The target was the regulator of ribonuclease activity B domain-containing protein from Acinetobacter.

Target sequence: MQNEIDEASTLNTLNRMSNAGLDLTQPRLFDFQLWLPNQGAAIQISQEVFNMGFKASIYQDDEDRSWTCECSKVIIPSFENVIEIERKLHFLAQSYDGYSDGFGTMG

Starting nanobody, numbered sequentially: QVQLQESGGGLVQAGGSLRLSCAASGNISSSYLMGWYRQAPGKEREFVAGIIFDIDAIADSVKGRFTISRDNAKNTVYLQMNSLKPEDTAVYYCAALDILSDEEYWGQGTQVTVSS

The two are predicted to dock like this:
Amino acid sequence: MQNEIDEASTLNTLNRMSNAGLDLTQPRLFDFQLWLPNQGAAIQISQEVFNMGFKASIYQDDEDRSWTCECSKVIIPSFENVIEIERKLHFLAQSYDGYSDGFGTMG
Amino acid sequence: QVQLQESGGGLVQAGGSLRLSCAASGNISSSYLMGWYRQAPGKEREFVAGIIFDIDAIADSVKGRFTISRDNAKNTVYLQMNSLKPEDTAVYYCAALDILSDEEYWGQGTQVTVSS
């Protein structure tokens, strides 16, 4: 498996959010997680997502020293919009030997 | 040539807060990650937090408790350390590390001791 975006998983996540009372027709701050193997990759991808209009922070895992780029943006989180973003970020992450590792919102 | 001057270390009770400062002298380009590493007795030096461009870099072990910030006019980075735990006891080193080369500068370190 090439860590491709699992559309069924994305739809299920959005449905759970909607069932919990989140109005997905309104702008919401969504965060997207990208996994990267090293600090250099995380720094470079964070600059790229910043230029795409995201706010970015990077975090180092304590155990294996891998990195996560947390990319945040206010979006209307329709399935189509979320999938489009996930695919763009996954394609970008693959160029750094990384992958898209999920998304969420603070509500 | 770059020199880094840390300040703000000390002794604090668990649950308390400290703010570390690191002032850089000399020319630091935007390609440097400026930030903090720490080393506890018997352990390897580990990354804590840093800033490069407008990107915060944070170790998972301190995420949510420590924040990094920068004052570009003073060429200074700050580490705000909240909810301190005895496990945070270490010598904290300021560093300026160039992501484009092997160039690195280190401060002398400042002791942070968190008592239970």

All structures and binding outcomes here were estimated by computation, and none was measured.

In round 1, the binder with Asp54 to Glu and Ile58 to Tyr was a stronger predicted hit than the starting design, and both CDR2 mutations were kept. Asp54 had made no lasting contact, whereas the longer Glu54 reached target Phe50. Tyr58, like the isoleucine, lay against target Tyr59 and formed backbone hydrogen bonds with target Ile58 and Gln60. The new contact may explain the gain, but neither mutation was tested alone.

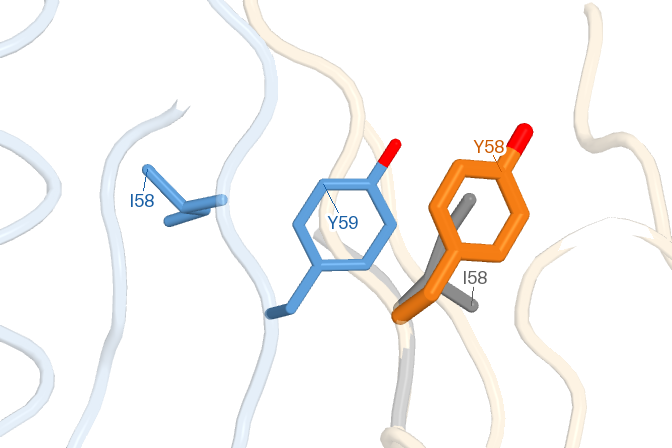
Binder Ile58 to Tyr beside target Ile58 and Tyr59, with the old side chain gray, the new one orange and target residues blue. These views use one predicted model apiece and draw its polar contacts as dashes; the text goes by what most predictions agree on, which may be fewer bonds.

Once Tyr58 to Leu was made in round 2, the binder was expected to grip about as tightly as the best design so far, and tyrosine stayed. Leucine preserved the backbone bonds and the packing against target Tyr59, suggesting that an aromatic ring was dispensable.

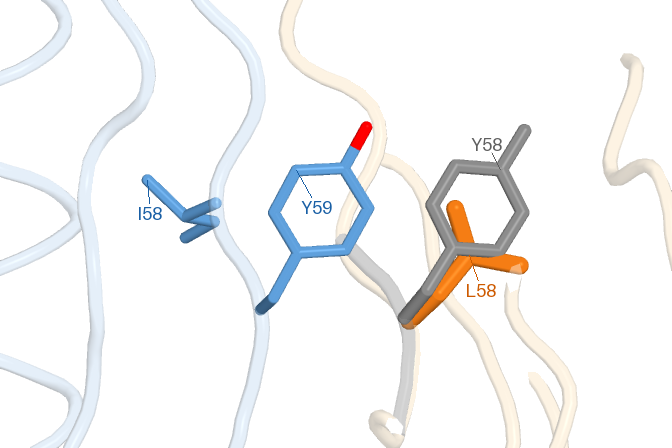
Binder Tyr58 to Leu beside target Ile58 and Tyr59.

Round 3 introduced Ala57 to Leu, which gave a far poorer predicted binder and was discarded. The alanine methyl had rested against target Ile58 and Trp67, while the mutant could not be placed reliably on the target. There was probably too little room for leucine beside the paired backbones.

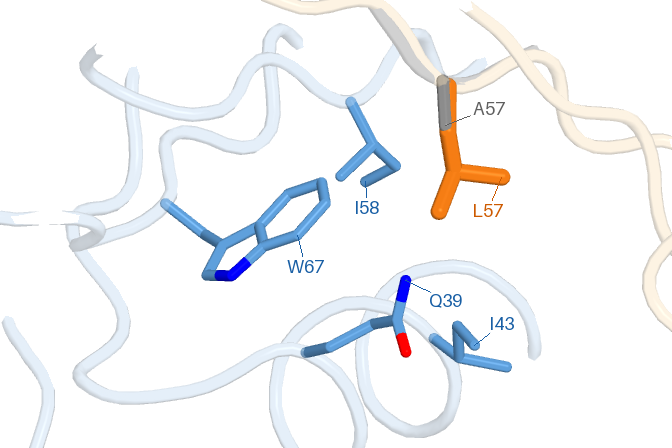
Binder Ala57 to Leu among target Gln39, Ile43, Ile58 and Trp67.

With Leu33 to Phe in round 4, the nanobody was predicted to bind more readily, and this CDR1 mutation was retained. Leucine had only grazed target Gln39, but the larger ring reached target Ile43, plausibly covering a hydrophobic spot on the helix. Elsewhere, binder Phe53 shifted from target Gln47 to Phe50, and binder Asp56 gained a hydrogen bond to target Ser57. Binder Ile55 and Ala57 lost their respective contacts with target Ile58 and Trp67.

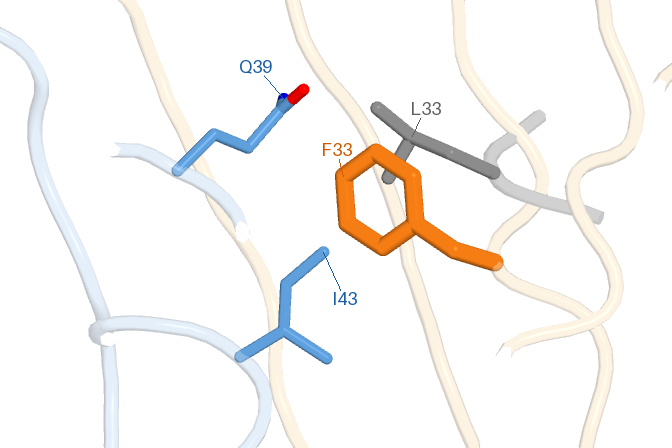
Binder Leu33 to Phe near target Gln39 and Ile43.

Grafting Ile55 to Ser and Asp56 to Leu onto the best design so far in round 5 greatly loosened its modelled grip, and both were dropped. Ile55 had nestled against target Ser46, Gln47 and Ala56, while Asp56 had bonded to target Ser57 and the backbone of target Ile58. No credible complex emerged. Small, polar serine may have failed to replace the isoleucine's packing, although this round could not apportion the loss.

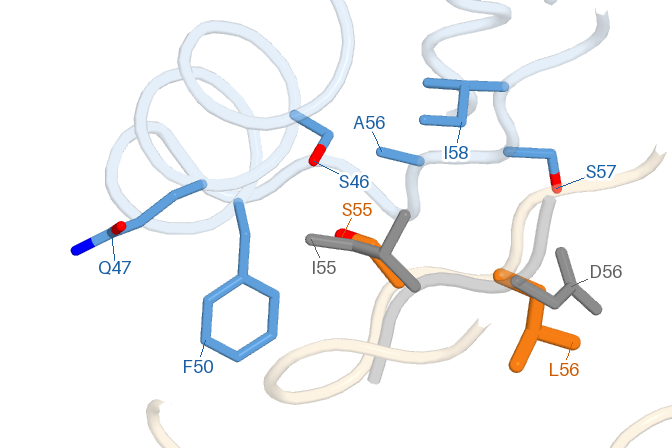
Binder Ile55 to Ser and Asp56 to Leu with target Ser46, Gln47, Phe50, Ala56, Ser57 and Ile58.

In round 6, the binder with Phe33 to His was a far weaker predicted hit, so phenylalanine remained. The model found no dependable binding arrangement. Histidine's smaller, more polar ring was presumably a poor partner for target Ile43.

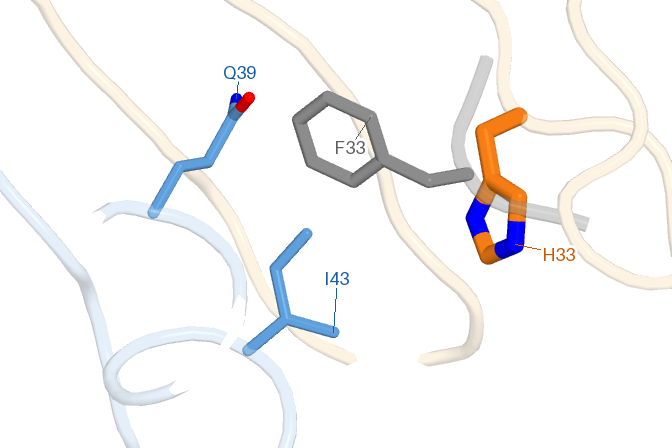
Binder Phe33 to His near target Gln39 and Ile43.

Once Phe33 to Leu and Ile52 to Leu were made in round 7, the expected grip was much looser, and neither was kept. Both original residues had contacted target Ile43, and the mutant had no trustworthy placement. Because it differed from the round 1 design only at position 52, the result suggested that isoleucine's branching mattered there, beyond hydrophobicity alone.

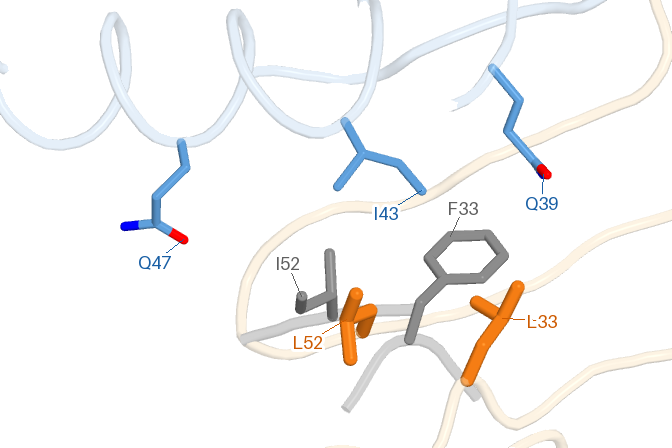
Binder Ile52 to Leu and Phe33 to Leu near target Gln39, Ile43 and Gln47.

Round 8 tried Tyr58 to Trp, which yielded a poorer computed binder and was set aside. The backbone bonds survived, but packing against target Tyr59 disappeared, as did the bond from binder Asp56 to target Ser57. Binder Ile99 gained a backbone hydrogen bond to target Gln44, apparently too little to offset an awkward fit of the bulky indole.

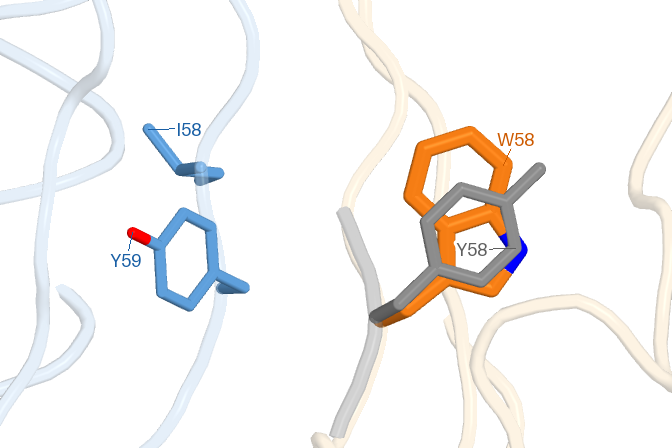
Binder Tyr58 to Trp beside target Ile58 and Tyr59.

With Ile52 to Val and Asp56 to Ala in round 9, the nanobody was predicted to bind far less readily, and the pair was rejected. The shorter valine only brushed target Ile43, and alanine kept the backbone bond to target Ile58 but lost the bond to Ser57. Binder Phe47 also left target Gln60, and binder Phe53 moved from target Phe50 back to Gln47. Either mutation could have contributed.

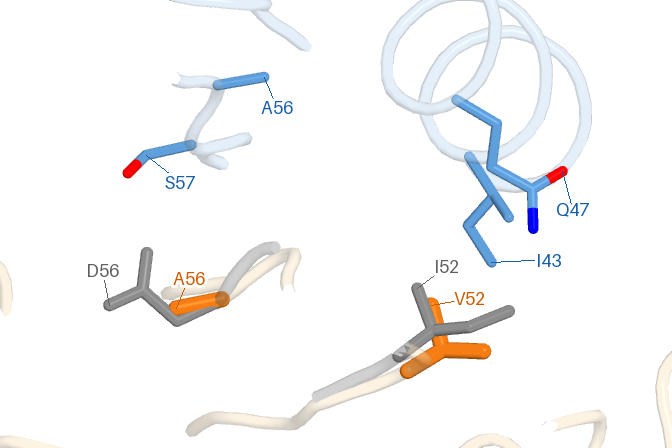
Binder Asp56 to Ala and Ile52 to Val with target Ile43, Gln47, Ala56 and Ser57.

Grafting on Glu54 to Leu and Tyr58 to Leu in round 10 left the modelled grip about the same, and the best design so far stood. The leucines maintained contact with target Phe50 and Tyr59, respectively, suggesting that position 54 did not need its charge. The bond from binder Asp56 to target Ser57 vanished without evident cost.

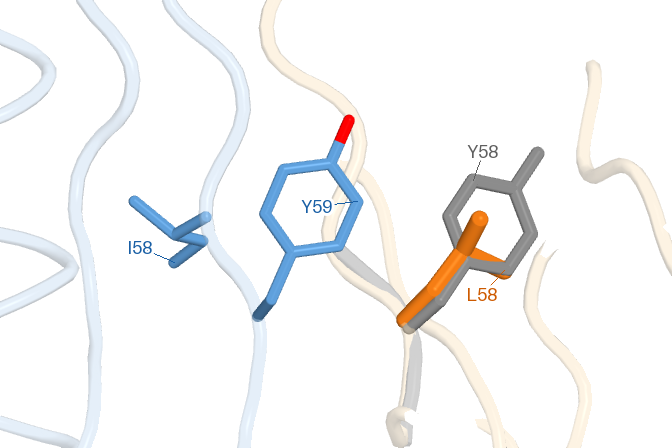
Binder Tyr58 to Leu next to target Ile58 and Tyr59.

In round 11, the binder with Asp56 to Phe and Ala57 to Tyr was a much weaker predicted hit and was abandoned. The original residues had lain along target Ser57 and Ile58, but the mutant gave no convincing complex. Crowding at binder position 57 would agree with round 3, though Phe56 may have shared responsibility.

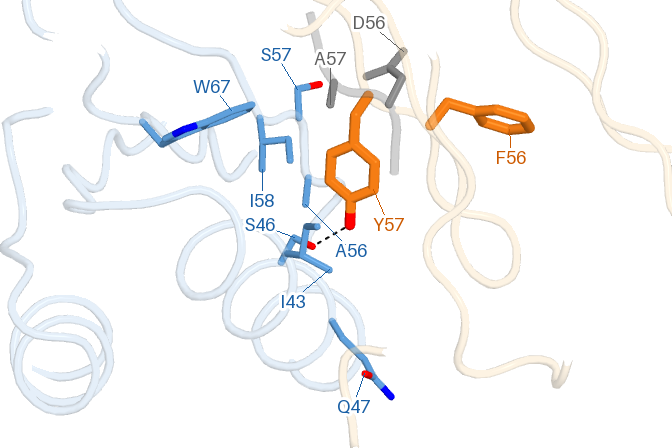
Binder Ala57 to Tyr and Asp56 to Phe amid target residues including Ile43, Ser57, Ile58 and Trp67.

Once Ile99 to Thr was made in round 12, the binder was expected to grip more tightly, and this CDR3 mutation was adopted. Isoleucine had pressed against target Ile43, whereas threonine only skimmed target Ile43, Gln44 and Gln47. A smaller, polar residue may have suited the two glutamines, but the contacts alone did not explain the gain.

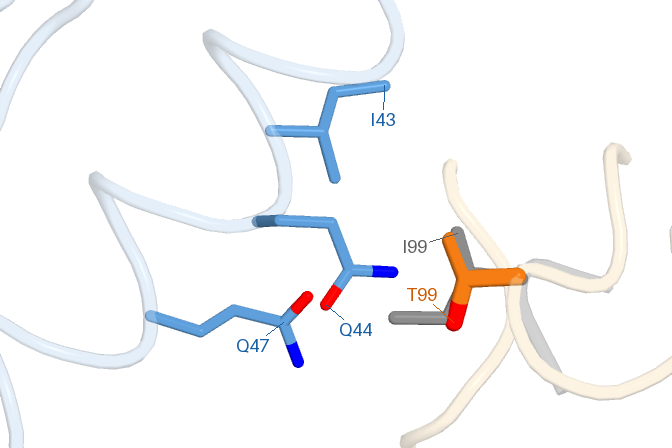
Binder Ile99 to Thr near target Ile43, Gln44 and Gln47.

Round 13 repeated Tyr58 to Trp in this new background, again giving a poorer predicted binder, so tyrosine stayed. This time tryptophan kept its contact with target Tyr59 along with the backbone bonds, so lost packing could not explain both results. Binder Asp56 again lost its bond to target Ser57, but round 10 had tolerated that, leaving the cause unclear.

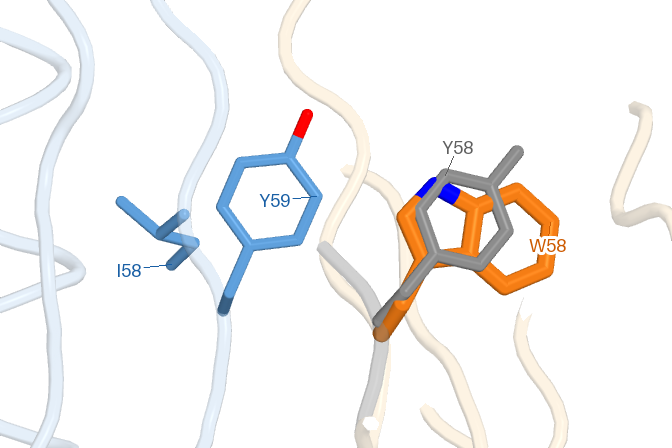
Binder Tyr58 to Trp next to target Ile58 and Tyr59.

With Glu54 to Ala and Ile55 to Asn in round 14, the nanobody was computed to bind much less readily, and neither mutation was carried forward. Both original residues had touched target Phe50, and Ile55 had also met target Ser46, Gln47 and Ala56. The mutant could not be positioned with confidence. As in round 5, a polar residue at binder position 55 was a plausible cause, though not an isolated one.

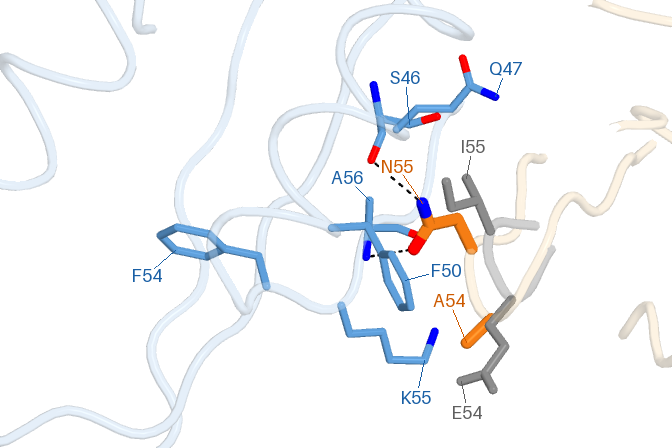
Binder Ile55 to Asn and Glu54 to Ala amid target residues including Ser46, Gln47, Phe50 and Ala56.

Grafting Phe53 to Arg and Asp56 to Leu onto the best design so far in round 15 improved its modelled grip, and both were kept. Arg53, like the phenylalanine by this stage, made only glancing contact with target Gln47. Leu56 held the backbone bond to target Ile58 but gave up the bond to Ser57. Binder Thr99 gained a backbone hydrogen bond to target Gln44, while binder Ile55 left target Phe50. These shifts did not reveal which mutation helped, but tolerance of Leu56 pointed to Ser55 as the problem in round 5.

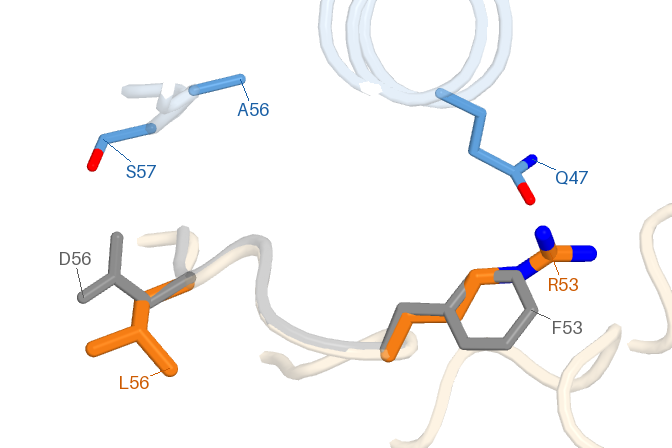
Binder Asp56 to Leu and Phe53 to Arg with target Gln47, Ala56 and Ser57.

In round 16, the binder with Leu56 to Val was a predicted hit comparable to the best design so far, and leucine remained. Both residues made the same backbone bond to target Ile58, consistent with a position that worked mainly through its main chain.

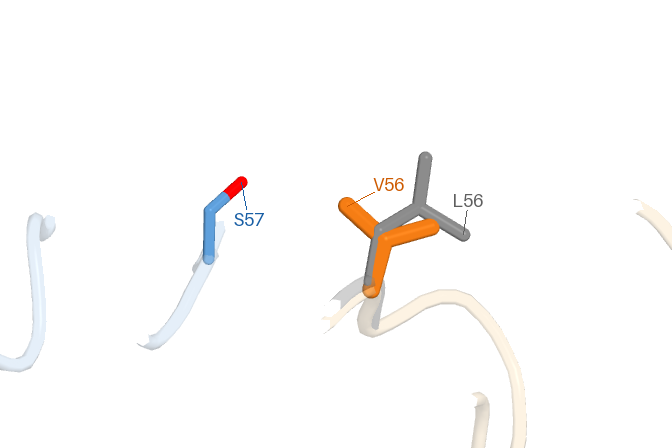
Binder Leu56 to Val beside target Ser57.

The best design overall came from round 15 and was predicted to bind far better than the starting nanobody, with a confidently modelled interface. It carried Leu33 to Phe, Phe53 to Arg, Asp54 to Glu, Asp56 to Leu, Ile58 to Tyr and Ile99 to Thr.

Final sequence: QVQLQESGGGLVQAGGSLRLSCAASGNISSSYFMGWYRQAPGKEREFVAGIIREILAYADSVKGRFTISRDNAKNTVYLQMNSLKPEDTAVYYCAALDTLSDEEYWGQGTQVTVSS

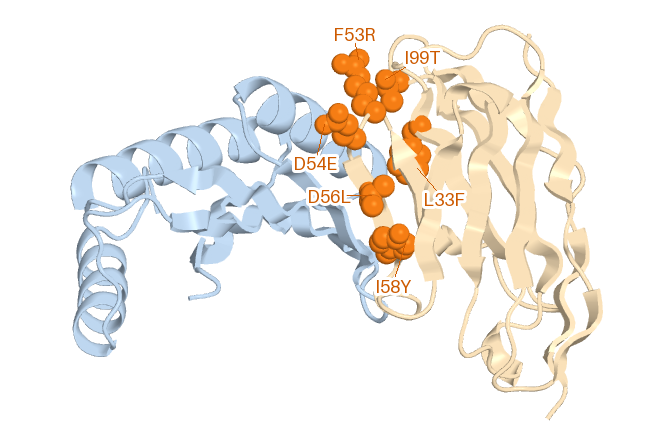
The final complex, with the target pale blue, the binder pale orange and side chains that differ from the start as orange spheres.

The predictions favored a binder whose backbone at positions 56, 58 and 60 paired with the target strand at Ile58 and Gln60. Along that stretch of the binder, position 56 accepted leucine or valine, position 57 fared best as a small alanine, and position 58 took tyrosine or leucine. Unvaried framework residues added support: Tyr37 bonded to target Gln39, Phe47 met target Gln60 and Trp67, Ser61 bonded to target Asp62, and Lys63 lay against target Tyr59.

Against the target helix, the models favored hydrophobic Phe33, Ile52 and Ile55 in the binder, a side chain at 54 long enough to reach target Phe50, and the small, polar Thr99. They disfavored histidine at binder position 33, leucine at 52, added bulk at 57 and tryptophan at 58. Valine at 52 and polar residues at 55 also appeared best avoided, although that evidence came only from paired mutations.